Designing a minibinder against eukaryotic translation initiation factor 5A

The target is eukaryotic translation initiation factor 5A from Bdelloidea: MASRDFNYAEPSASSDNASDSDMNSTPERVGAIHKSDHVVLNGRPVKVVEVAHSKPGKHGHAKVHLVGIDIFTGRRYEDVRPVGHMIEVPNIQKKEYSVVELNECNSIILRDDNTGKMRNDLKLKKDSDVTARILDKYNEGKGRIKVTVFKVLGEEQIKAFKVIE

The starting binder is: GLSQEEADKIIREAAEEYFAQFPKEELEKMFEKMAEISEKILEKARKEGLSKEEKKKARVFFLEIIAVQKVIEQQ

Modelled complex:
């Protein structure tokens, strides 16, 4: 009798009533996870920095050891599970915004240039390298600044920027 | 005294209360006009810069845009 844990069916290809953009994560076989992939560990979105496979004894089931770094907090997580088990892969949404104002309290107003919509609900993370670089470029006053916001598992953070002349 | 964050919240909430009196279709037209005006403000800021007073008025206007968006989403 085939193992239930190893009989993951093909993903459904014909569901017209669901949007993949609405899902926070999708399942994947842990054996398919590589270094630099993203997974959910302990409810956190992590980037995998180590993958090790082991098989305890001749008749034991192969195991996968993952080490990941939380993409928002930098905290290290580890997980060990059988190679045939499933793991959640987070949906990572990236969106670019123009910086329309940055004030002395690290409050920032962003504009989606495609729709004209604005938001001020995100803060620049204090003590981050990205924040320091954005502030330096904003204070220079040269060109336009665009930021990239990552949305992962319902959490959002400014993670990158560029200057456009 | 009030922090900038507290002042911004007061401005947004007052604008939300004001916009809440209008039907969604009217709010959407207001937003479209405000988005067009914001583009012109940002273009002026790039080409000529804004005075200190113009920057203050622009900030209030941007917070009003955020407010009208929130009211539209709630309907």
């Amino acid at each position: 009798m085939a193992s239930r844990d190893f009989n993951y069916a093909e993903p459904s290809a014909s569901s017209d009533n669901a949007s993949d953009s609405d899902m926070n994560s999708t399942p994947e076989r842990v054996g398919a996870i590589h270094k630099s992939d993203h997974v959910v560990l302990n409810g956190r979105p992590v980037k995998v920095v180590e993958v090790a496979h082991s098989k305890p004894g001749k008749h034991g089931h192969a195991k996968v050891h993952l080490v990941g770094i939380d993409i928002f907090t930098g905290r290290r997580y580890e997980d060990v599970r059988p190679v045939g088990h499933m793991i959640e892969v987070p949906n990572i949404q990236k969106k670019e915004y123009s910086v329309v104002e940055l004030n002395e309290c690290n409050s920032i107003i962003l504009r989606d240039d495609n729709t004209g919509k604005m938001r001020n609900d995100l803060k620049l993370k204090k003590d981050s390298d990205v924040t320091a670089r954005i502030l330096d470029k904003y204070n220079e006053g040269k060109g336009r600044i665009k930021v990239t916001v990552f949305k992962v598992l319902g959490e959002e953070q400014i993670k990158a920027f560029k200057v456009i002349e | 005294g009030l922090s900038q964050e507290e002042a911004d919240k007061i401005i947004r909430e007052a604008a939300e209360e004001y916009f809440a009196q209008f039907p969604k279709e009217e709010l959407e037209k207001m937003f479209e006009k405000m988005a067009e005006i914001s583009e012109k403000i940002l273009e002026k800021a790039r080409k000529e810069g804004l005075s200190k007073e113009e920057k203050k008025k622009a900030r209030v206007f941007f917070l009003e845009i955020i407010a009208v968006q929130k009211v539209i989403e709630q309907q």

None of these binders has been made or tested; all structures and binding effects are computed predictions.

1. The predicted outcome of R59K with I66L is a loss of binding. Binder Arg59, on helix 3, originally forms a salt bridge with target Glu101, while Ile66 rests against target Met118, Arg119 and Asn120. The variant docks differently, with Lys59 grazing target Asp22 and Met23 and Leu66 meeting target Glu88. Preserving charge and hydrophobicity is apparently insufficient. The starting binder remains the reference, the best design so far.

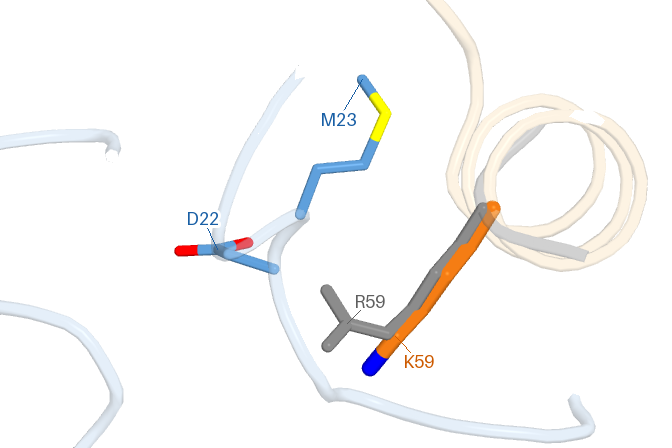
R59K near target Asp22 and Met23, with the old binder overlaid on the new pose (old side chain gray, new orange, target residues blue). Only one of the repeated predictions is pictured each time, with dashes for its possible hydrogen bonds; the description keeps to bonds found in a majority of the models.

2. E26K with K33E is predicted to improve binding. Neither helix 2 position holds a steady target contact before or after, and binder Glu39 loses its salt bridge to target Arg111, so the contacts do not explain the gain. Both changes enter the reference.

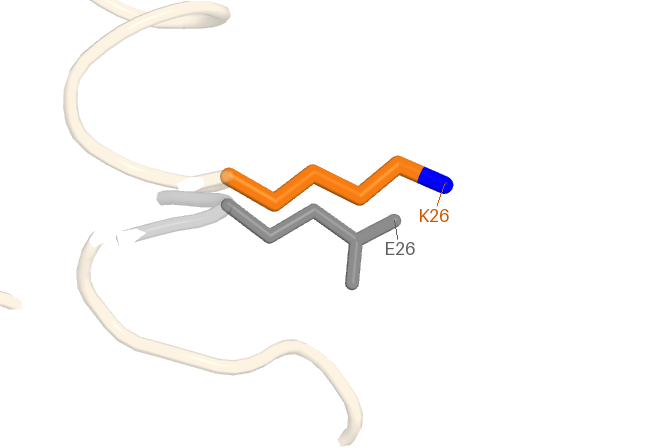
E26K, with no target residue near enough to draw.

3. The modelled interaction between the target and the D8L, R12H, R59M, I66F variant suffers greatly. No reliable placement emerges. Methionine cannot reproduce binder Arg59's salt bridge to target Glu101, and phenylalanine may be too bulky beside target Met118, although neither effect is isolated.

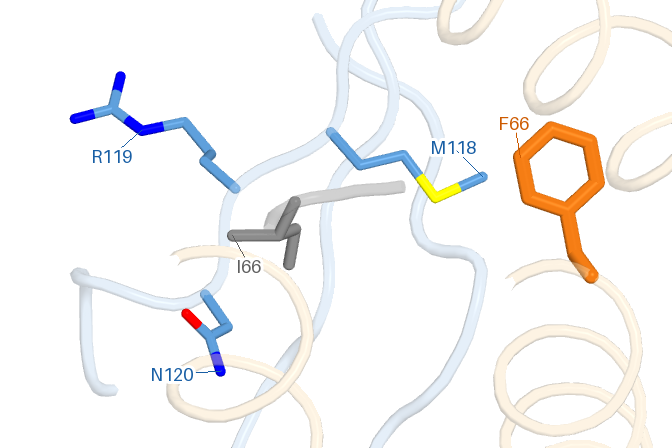
I66F overlaid on the earlier pose, with target Met118, Arg119 and Asn120.

4. With A7K, A35V, A45K and F62W, the binder is expected to bind more avidly. Its Lys45 gains a hydrogen bond to the backbone of target Val100, and its Glu39 again pairs with target Arg111. Binder Val35 still meets target Gly116, and Trp62 covers target Val100, Ile109 and Met118 as phenylalanine did; Lys7 has no lasting partner. The added polar contacts or larger nonpolar side chains may help. All four changes carry forward into the reference.

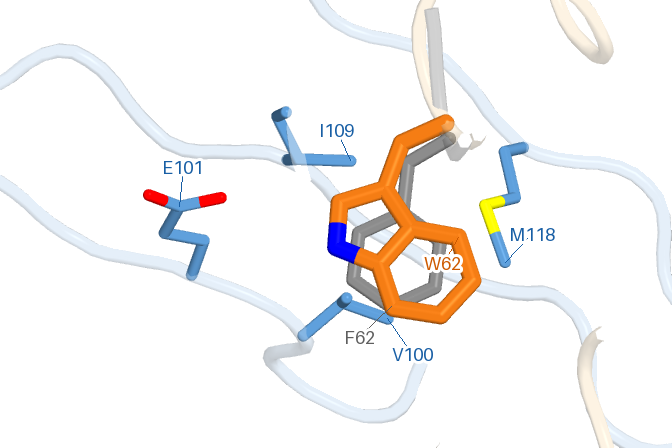
F62W with target Val100, Glu101, Ile109 and Met118.

5. The computed outcome of Y18I, F31R, E33I and I65L is weaker binding. Binder Phe31 lies against target Lys117, whereas Arg31 hydrogen-bonds to the backbone of target Thr115. Exchanging an aromatic ring for a positive charge near lysine may be costly. Binder Leu65 retains the contact with target Met118, and positions 18 and 33 remain outside the interface.

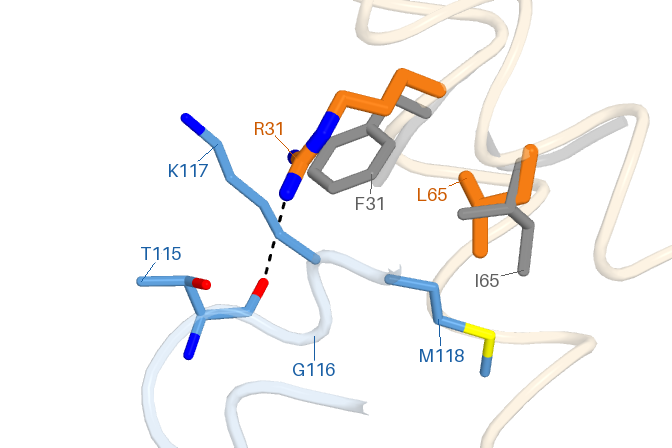
F31R and I65L with target Thr115, Gly116, Lys117 and Met118.

6. Together, E5D, V35S, E39D and R46Q weaken predicted binding. The shortened acids keep their salt bridges to target Lys123 and Arg111, and binder Gln46 removes a like charge beside target Arg144. Binder Ser35, however, only brushes target Gly116, so losing valine's nonpolar packing is one plausible cause.

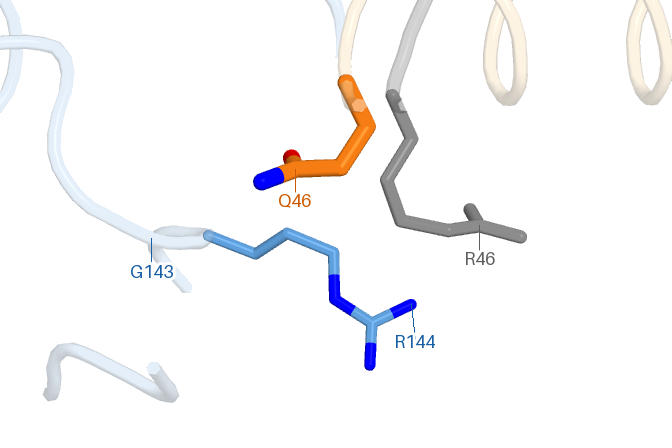
R46Q with target Gly143 and Arg144.

7. The predicted interaction between the target and the E17K, W62F variant is essentially unaffected. Binder position 17 has no steady partner either way. Phe62 gives up target Ile109 but keeps Val100 and Met118, suggesting that the smaller ring suffices. The reference keeps Glu17 and Trp62.

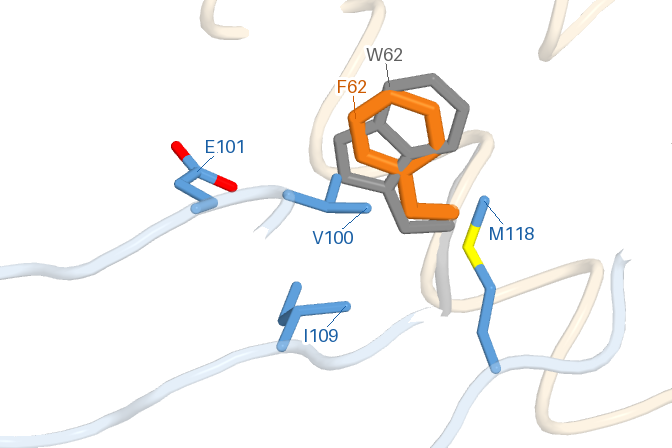
W62F with target Val100, Glu101, Ile109 and Met118.

8. With F61A and W62F, the binder is expected to bind much as before. The pose shifts and binder Arg46 leaves target Arg144, yet Phe62 covers the same hydrophobic patch as tryptophan. Binder position 61 makes no consistent contact, which may explain why its ring can go.

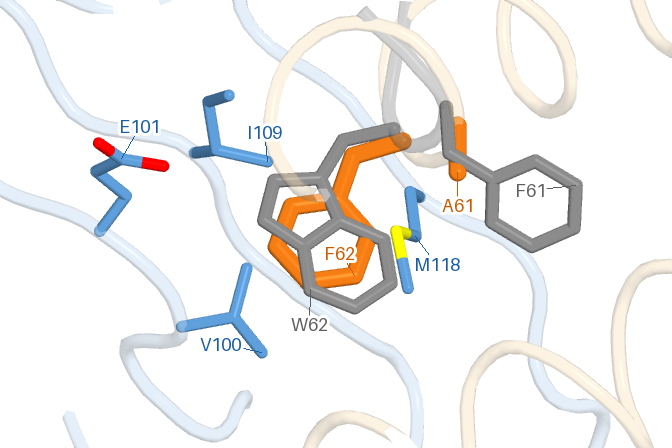
W62F and F61A with target Val100, Glu101, Ile109 and Met118, the old binder overlaid on the new pose.

9. The outcome of Y18I, K24R, V60L and W62F is no real change in predicted binding. Only position 62 engages the target, and it keeps its partners. In a shifted pose, binder Glu5 loses target Lys123, while binder Gln4 gains hydrogen bonds to target Ser107 and the Asn120 backbone, perhaps compensating. Design 4 remains the reference.

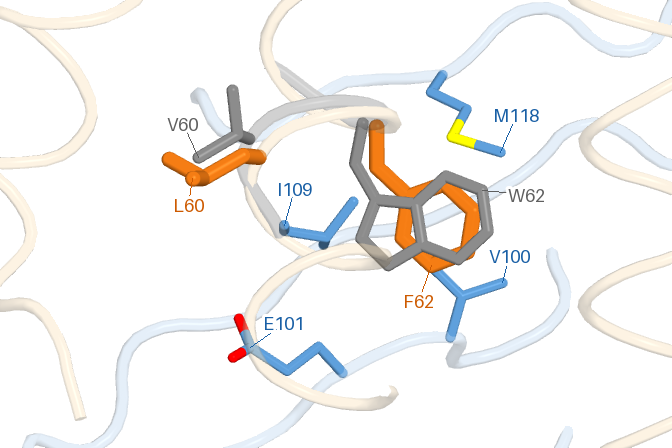
W62F and V60L with target Val100, Glu101, Ile109 and Met118.

10. Combining Q4E, F31W, L42Q and K45E sharply weakens predicted binding, and the docking becomes uncertain. In the reference, binder Leu42 leans on target Arg111, and Lys45 donates a hydrogen bond to the backbone of target Val100. Glutamine is more polar than leucine and glutamate cannot donate that bond, so either change could contribute.

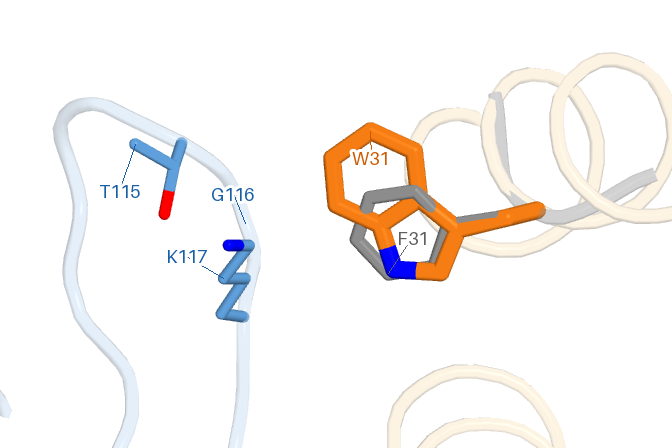
F31W overlaid on the earlier pose, with target Thr115, Gly116 and Lys117.

11. The modelled interaction with the I66V, Q69G variant is about unchanged. Binder Val66 retains target Met118 and Arg119 but loses Asn120. Gly69 forfeits glutamine's contact with target Lys117 and its hydrogen bond to the Met118 backbone. A new salt bridge from binder Glu73 to target Lys117 may offset these losses. Neither change is kept.

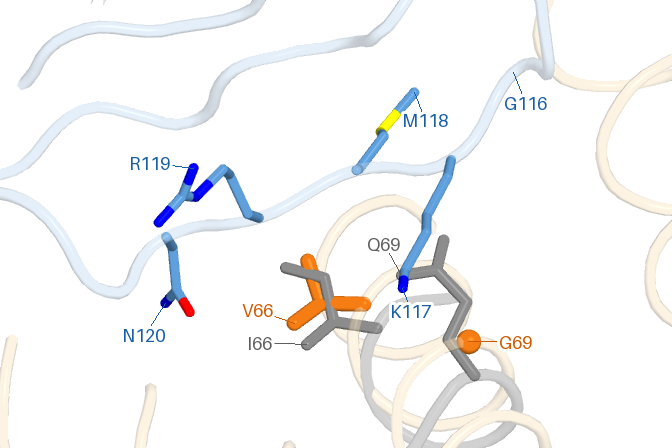
I66V and Q69G with target Gly116 through Asn120.

12. With R12H and R46Y, the binder is predicted to bind about as well as the reference. Its His12 loses a marginal contact with target Asn120, and Tyr46 lies against target Arg144 without arginine's like charge. That repulsion therefore seems a minor burden. The reference stands.

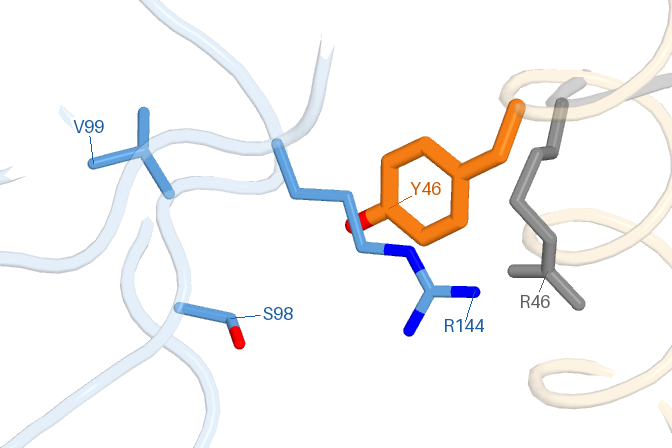
R46Y with target Ser98, Val99 and Arg144.

13. The computed outcome of E5D, E39W, R59Y and W62M is a large loss of binding. Binder Asp5 and Met62 preserve the earlier contacts. Trp39 and Tyr59 still touch target Arg111 and Glu101, respectively, but both salt bridges disappear. New contacts, including tyrosine's hydrogen bond to target Asn103, apparently cannot make up the difference.

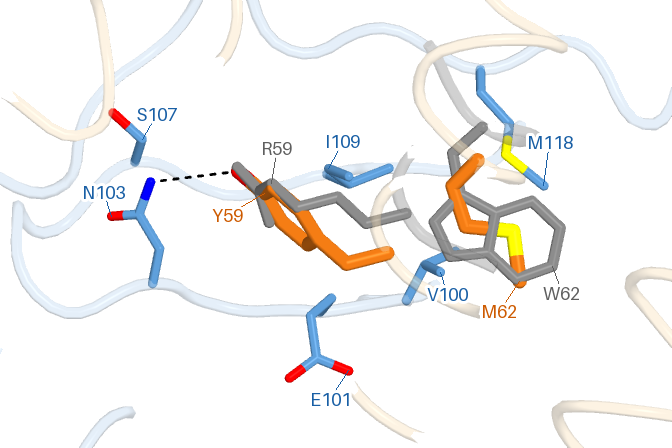
R59Y and W62M with target Val100, Glu101, Asn103, Ser107, Ile109 and Met118.

14. V35L, L42Q, R59K and Q69Y together greatly weaken predicted binding. Without a dependable pose, the new contacts are unknown. L42Q and R59K each recur from an earlier weakened design, which casts suspicion on disturbed contacts with target Arg111 and Glu101.

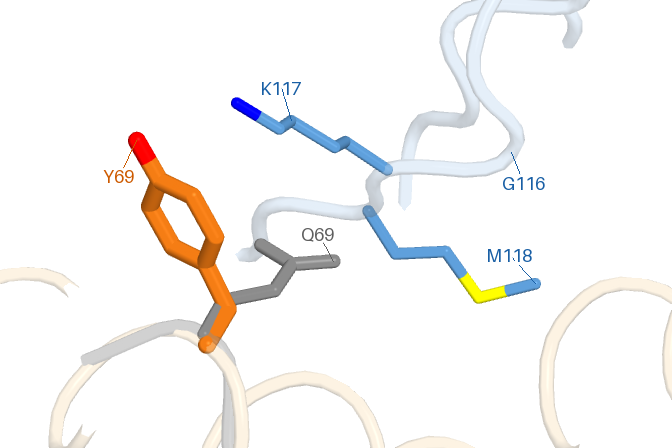
Q69Y overlaid on the earlier pose, with target Gly116, Lys117 and Met118.

15. The predicted interaction between the target and the V35Q, K56E, W62F, Q69D variant suffers. Binder Asp69 gains a salt bridge to target Lys117 but loses the hydrogen bond to the Met118 backbone, while Gln35 puts a polar side chain against target Gly116. Binder position 56 has no steady partner. Since Phe62 keeps its contacts and is tolerated elsewhere, the other changes are likelier causes.

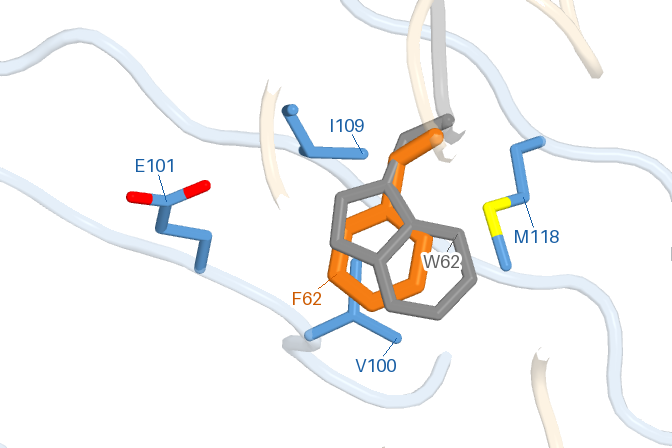
W62F beside target Val100, Glu101, Ile109 and Met118.

16. With S38A, R59H, L63K and I66R, the binder is expected to bind far less avidly, and it cannot be placed with confidence. Histidine, shorter and mostly neutral, is probably a poor partner for target Glu101. Binder Arg66 would also bring positive charge to where isoleucine meets target Met118 and Arg119.

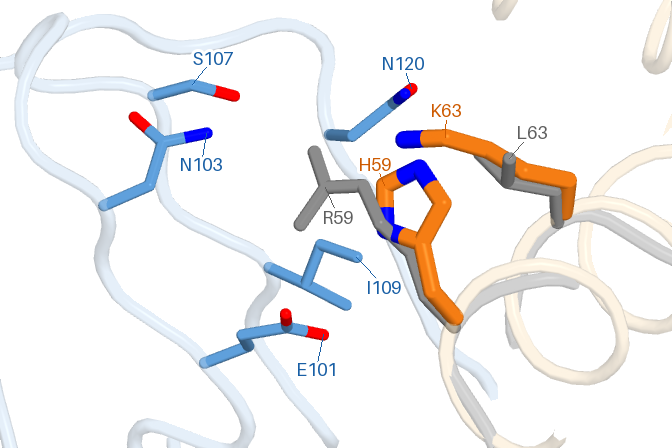
R59H and L63K overlaid on the earlier pose, with target Glu101, Asn103, Ser107, Ile109 and Asn120.

17. The modelled outcome of R12Y, E39Q, R59F and I65F is a steep loss of binding. Binder Phe59 spreads across target Glu101, Asn103, Ser107 and Ile109, and Phe65 stays on target Met118. However, both original salt bridges from positions 39 and 59 vanish, along with packing by binder Phe31, Val35 and Leu42. Broader aromatic contact again seems no substitute for charge pairing.

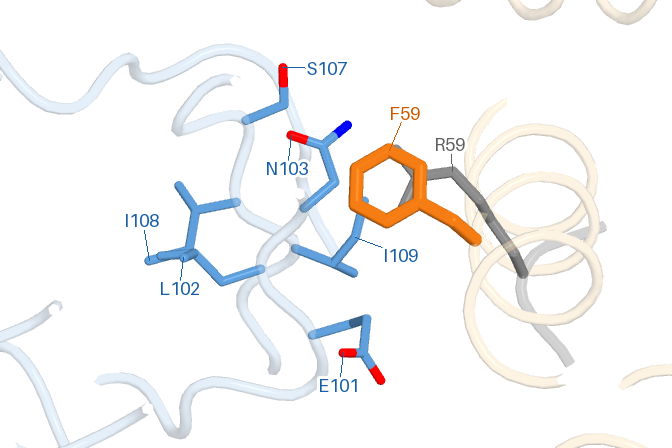
R59F with target Glu101, Asn103, Ser107 and Ile109.

18. Q4L, E5I, F31L and R59K together severely weaken predicted binding, leaving the pose unresolved. Isoleucine cannot form binder Glu5's salt bridge to target Lys123. Lys59 keeps the positive charge but may lack the reach and hydrogen-bonding geometry that arginine offers target Glu101.

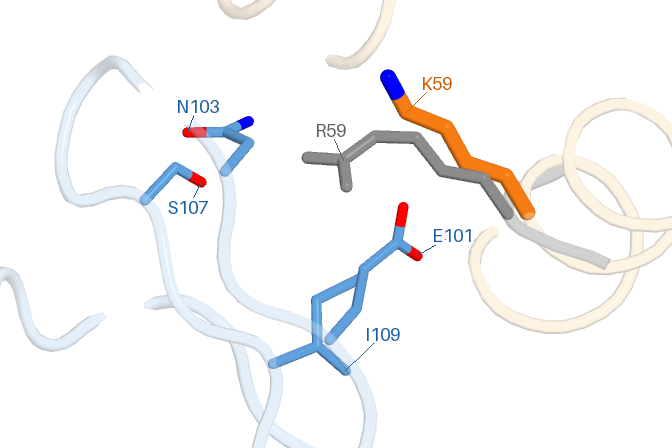
R59K overlaid on the earlier pose, with target Glu101, Asn103, Ser107 and Ile109.

The best predicted binder overall is design 4, which carries A7K, E26K, K33E, A35V, A45K and F62W and has a confidently modelled interface: GLSQEEKDKIIREAAEEYFAQFPKEKLEKMFEEMVEISEKILEKKRKEGLSKEEKKKARVFWLEIIAVQKVIEQQ

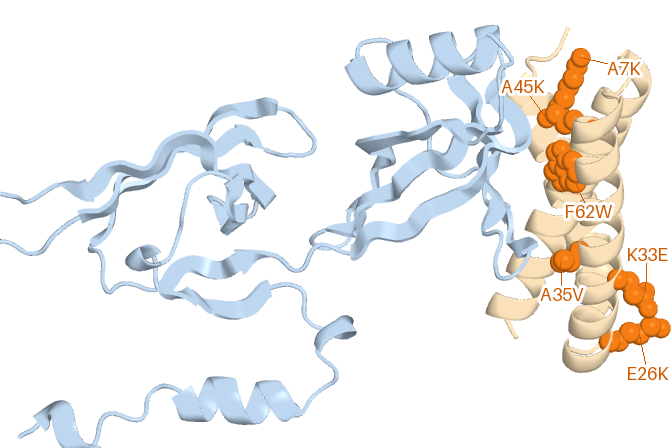
The final complex, with the target pale blue, the binder pale orange and side chains that differ from the start as orange spheres.

The predictions favor a hydrophobic face on binder helix 3 over target Val100, Ile109 and Met118: tryptophan or phenylalanine at 62, isoleucine at 65, and isoleucine or valine at 66. Beside it, they favor binder Arg59 paired with target Glu101. Every design replacing that arginine fares worse, even with lysine, although none changes it alone.

On binder helix 2, the favored set is Phe31, Val35 and Leu42 against target Lys117, Gly116 and Arg111, respectively, with Glu39 pairing with target Arg111 and Lys45 reaching the backbone of target Val100. The contacts of binder Glu5, Arg46 and Gln69 appear more negotiable. With the caution that all changes come in groups, the predictions argue against polar residues at binder positions 35 and 42, positive charge at 31 and 66, and trading the salt bridges at 39 and 59 for neutral side chains.